# Side-chain swaps in a minibinder against RuvC

The target was the crossover junction endodeoxyribonuclease RuvC from Wigglesworthia glossinidia brevipalpis.

Target sequence: MSIIIGIDPGSYVTGYGIIKSEKNTLKHIKSGSIFLKKHDFKKRLKIIYICIKNIINKFKPKYFVIEQIFFSKNPSSVLKLGQASCAATLAAINLDILIFEYASKKIKKILVGDGKAKKLQVKNKVCSILNLSKSIGIDTSDALAVAITHHYLINNKDKIF

Starting binder sequence: NVEALEKRIAELAAQLSPDSREDIENQASFLAEIRAQGDNMDPDELDSIKWQIELLAKDSEEKSKDDALYKQAYEAIAALAKELMQ

All structures and binding effects described here were predicted by computation, and none was measured.

## 1. D47I

Swapping the binder's D47 for isoleucine gave a poorer predicted binder than the starting design. The aspartate, on helix 3, had formed a salt bridge with K30 on a target strand. Isoleucine cannot pair with that charge, which may explain why the variant could not be placed confidently on the target.

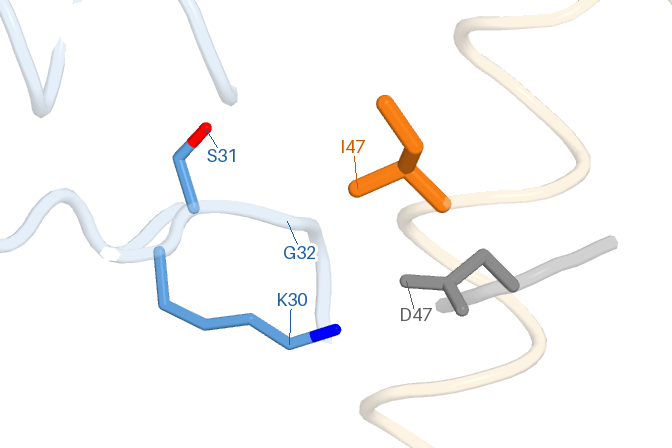
D47I overlaid on the earlier pose near target K30, S31 and G32, with the old side chain gray, the new one orange and target residues blue. Only one of the repeated predictions is pictured each time, with dashes for its possible hydrogen bonds; a bond that most other predictions lack is treated as absent in the text.

## 2. L56M

Predicted binding was reduced by L56M. In helix 3, the leucine had rested against I47, I50 and C51, a hydrophobic patch on a target helix. Methionine is also nonpolar, but longer and more flexible, so it perhaps filled the patch less snugly. No reliable pose emerged to check this.

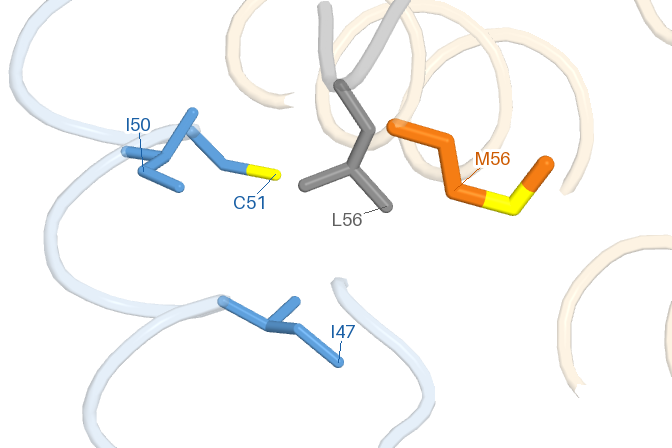
L56M overlaid on the earlier pose beside target I47, I50 and C51.

## 3. F30Y

F30Y, in helix 2, brought a predicted gain and became the incumbent, the design to beat. The phenylalanine had lain against target F35, K38 and H39. Tyrosine kept the packing on F35 and added hydrogen bonds to that residue's backbone and to H39. Its hydroxyl probably suited this spot, where a strand runs into a loop and offers polar partners beside an aromatic ring.

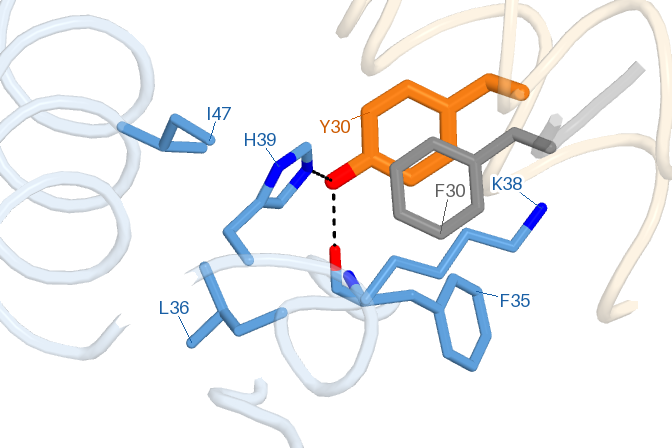
F30Y with target F35, L36, K38, H39 and I47.

## 4. S48H

The S48H variant was predicted to bind much worse. The small serine on helix 3 had sat against target S33 and F35, hydrogen-bonding to the S33 backbone. With histidine the binding mode became uncertain, plausibly because a ring was too bulky so close to the strand.

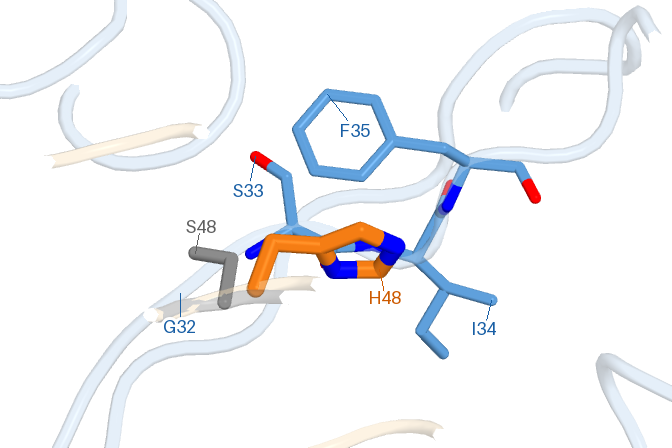
S48H overlaid on the earlier pose along target G32, S33, I34 and F35.

## 5. W51V

A large predicted loss followed W51V. From helix 3, the incumbent's tryptophan had spanned target Y16, K30, I55, K58 and F59, a surface of rings and aliphatic chains. Valine was probably too short to cover it, and the variant found no convincing pose.

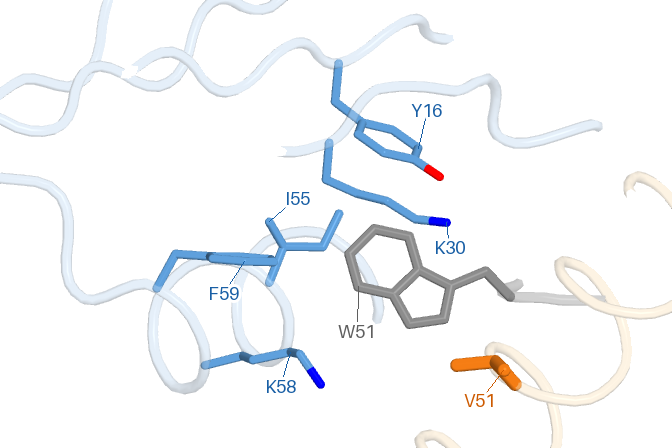
W51V overlaid on the earlier pose among target Y16, K30, I55, K58 and F59.

## 6. D59K

D59K was computed to be strongly unfavorable. This helix 3 aspartate had touched target I50 and made a salt bridge with target K53. Reversing the charge would turn that attraction into repulsion, a likely reason the complex could no longer be modelled with confidence.

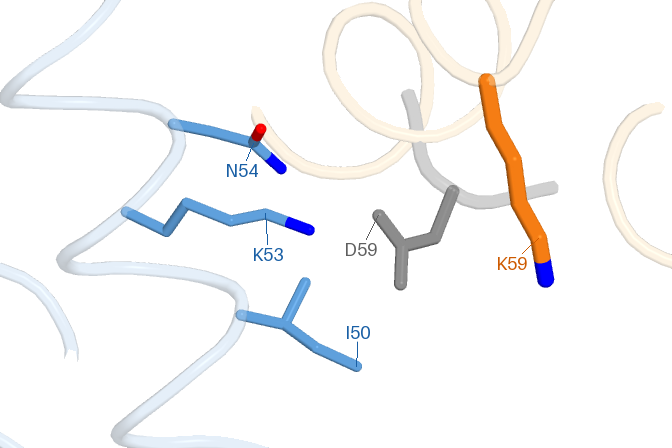
D59K overlaid on the earlier pose near target I50, K53 and N54.

## 7. W51F

With W51F, predicted binding improved, and the swap joined F30Y in the incumbent. Phenylalanine reached the same target residues as tryptophan had: Y16, K30, I55, K58 and F59. The binder's E54 also gained a salt bridge with target K58. The smaller ring may have preserved the broad coverage that valine could not supply while letting its neighbors settle more comfortably.

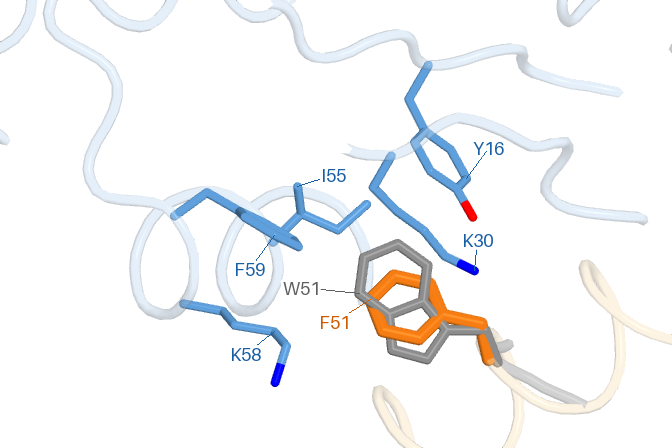
W51F among target Y16, K30, I55, K58 and F59.

## 8. S29E

S29E left predicted binding essentially unchanged and was not kept. The helix 2 serine had shared a hydrogen bond involving the backbone with target K38, whereas the glutamate only grazed that lysine. An opposite charge nearby was evidently not enough to make a salt bridge.

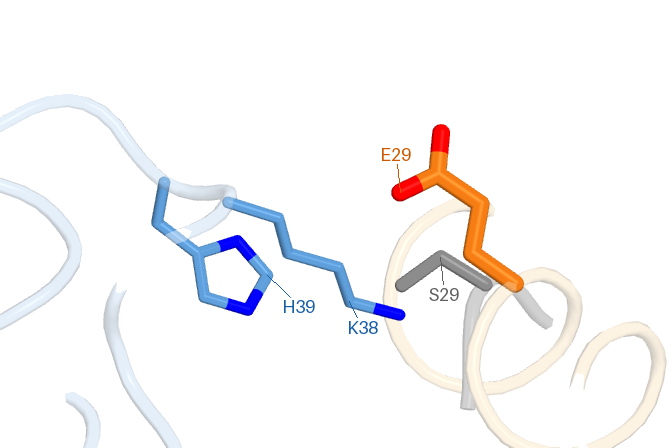
S29E next to target K38 and H39.

## 9. D23L

The D23L swap produced a far poorer predicted binder. In the incumbent, this helix 2 aspartate had paired with target K46. Leucine removed the charge and offered the lysine only a greasy surface, which may be why no dependable pose was found.

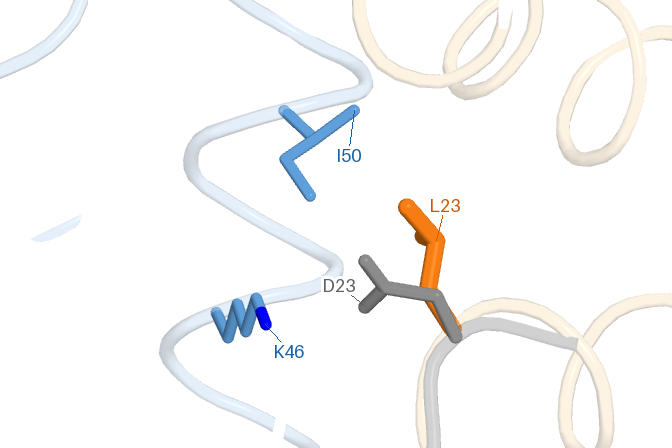
D23L overlaid on the earlier pose near target K46 and I50.

## 10. Q52R

Predicted binding fell sharply with Q52R. The glutamine on helix 3 had packed against target I34 and hydrogen-bonded to the backbone of F35. Arginine is longer and positively charged, and probably could not reproduce that close fit on a lysine-rich target. The variant's placement was left unresolved.

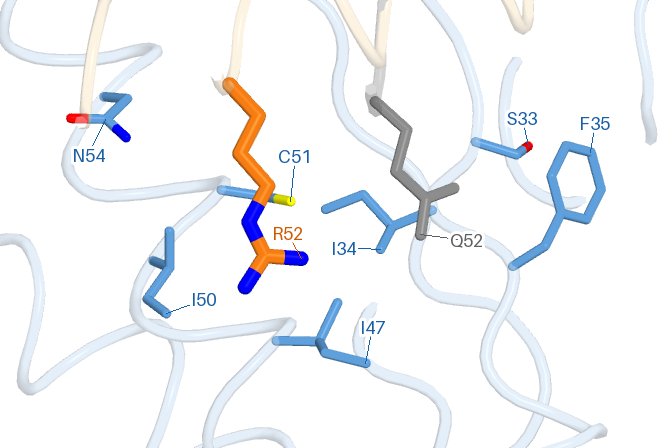
Q52R overlaid on the earlier pose near target S33, I34, F35, I47 and C51.

## 11. F51L

F51L was predicted to bind far worse than the incumbent. It gave up the ring that had lain across target Y16, K30, I55, K58 and F59, and no trustworthy pose remained. Since valine had also fared badly, hydrophobicity alone seemed insufficient here, and the site appeared to want a flat aromatic face.

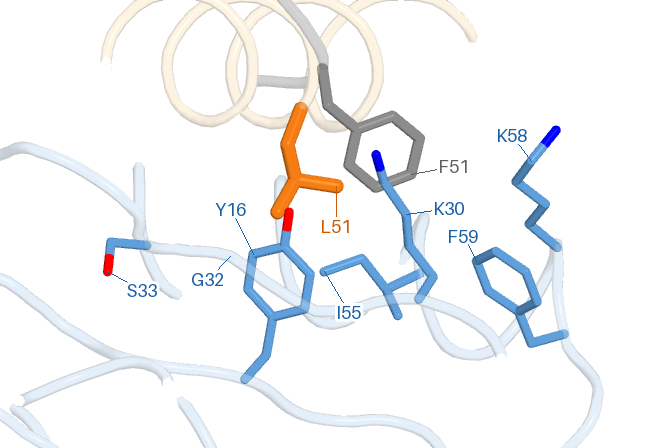
F51L overlaid on the earlier pose among target Y16, K30, I55, K58 and F59.

## 12. Q52E

Q52E caused a large predicted loss, with the binder's position again uncertain. Glutamate has nearly the shape of glutamine, but it cannot donate a hydrogen bond and would bring a charge against target I34 and the F35 backbone. Together with the arginine result, this suggested that the site needed a neutral amide.

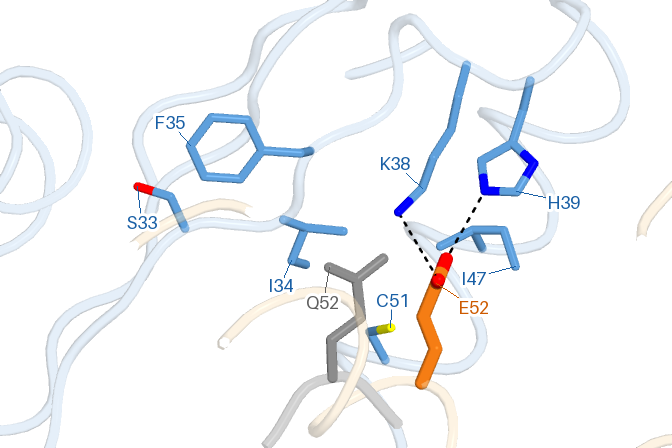
Q52E with target S33, I34, F35 and nearby residues.

## 13. S48D

S48D was computed to be favorable and was carried into the incumbent. Like serine, aspartate hydrogen-bonded to the backbone of target S33 and touched F35, but it packed against G32 in place of S33. A short polar group apparently fitted where histidine had not.

Contacts also shifted farther away. Binder D19 gained a salt bridge with target K43, and binder D23 came to rest on the same lysine. Binder N26 traded its hydrogen bond to target H39 for one to the K38 backbone. Meanwhile, binder S29 lost its bond to K38, and binder D44 lost its packing on target I136. The predicted gain may therefore have reflected a wider adjustment as well as the local fit.

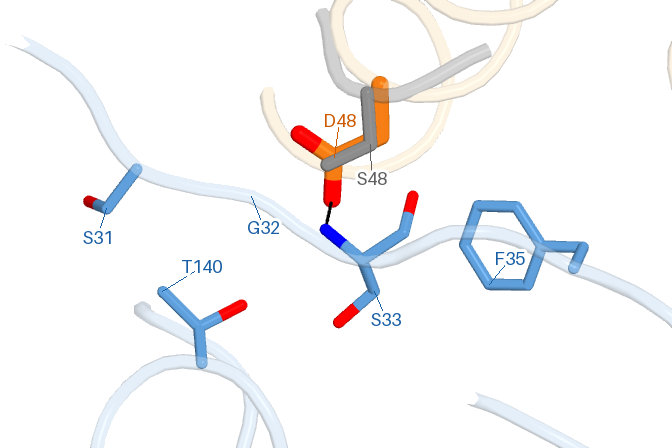
S48D with target S31, G32, S33, F35 and T140.

## 14. I49T

The I49T variant was a poorer predicted binder. Isoleucine on helix 3 had packed against target F35, which the smaller, more polar threonine scarcely reached. Target H39 regained its hydrogen bond with binder N26, but lost one with binder Y30 and its packing with binder Q27. Thinner nonpolar cover over F35 was the likeliest cause.

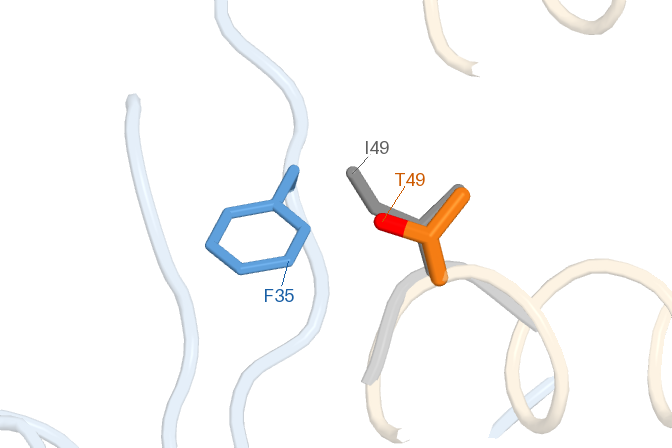
I49T beside target F35.

## 15. A68P

A68P gave a large predicted gain and became the incumbent. Neither alanine nor proline made a lasting target contact from this binder loop. The only new interaction put binder K63 near target K43, a pairing of like charges, so the contacts did not explain the result. Proline restricts the backbone and may have steadied the loop, but that remained conjecture.

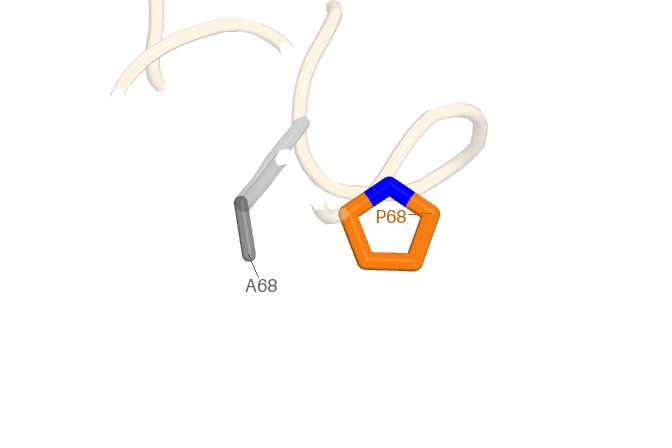
A68P, with no target residue close enough to be drawn.

## The final design and what the target wants

The best design carried F30Y, S48D, W51F and A68P. It had a confidently modelled interface and was predicted to bind far better than the starting design.

Final binder sequence: NVEALEKRIAELAAQLSPDSREDIENQASYLAEIRAQGDNMDPDELDDIKFQIELLAKDSEEKSKDDPLYKQAYEAIAALAKELMQ

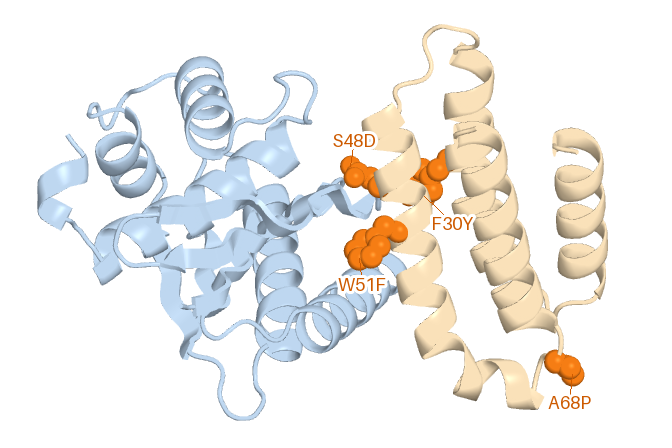
The final complex, with the target pale blue, the binder pale orange and the side chains that differ from the start as orange spheres.

The predictions favored a binder that gripped the target with helices 2 and 3. On helix 3, position 51 needed an aromatic ring against target Y16, K30, I55 and K58, preferably phenylalanine. Leucine at 56 suited the target's I47, I50 and C51 patch, where the untested binder L55 also touched C51. Around the target strand from G32 to F35, the preferred residues were a short polar aspartate at 48, a nonpolar isoleucine at 49 and a neutral glutamine at 52. From helix 2, tyrosine at 30 combined packing on target F35 with hydrogen bonds to the adjoining loop.

The predictions also favored aspartates at binder positions 23, 47 and 59, which ended up paired with target K43, K30 and K53, respectively. An extra acid at 29 made little difference, while proline at 68 helped from outside the interface. They argued against removing or reversing those paired charges, an aliphatic residue at 51, either charge at 52, a bulky ring at 48, threonine at 49 and methionine at 56.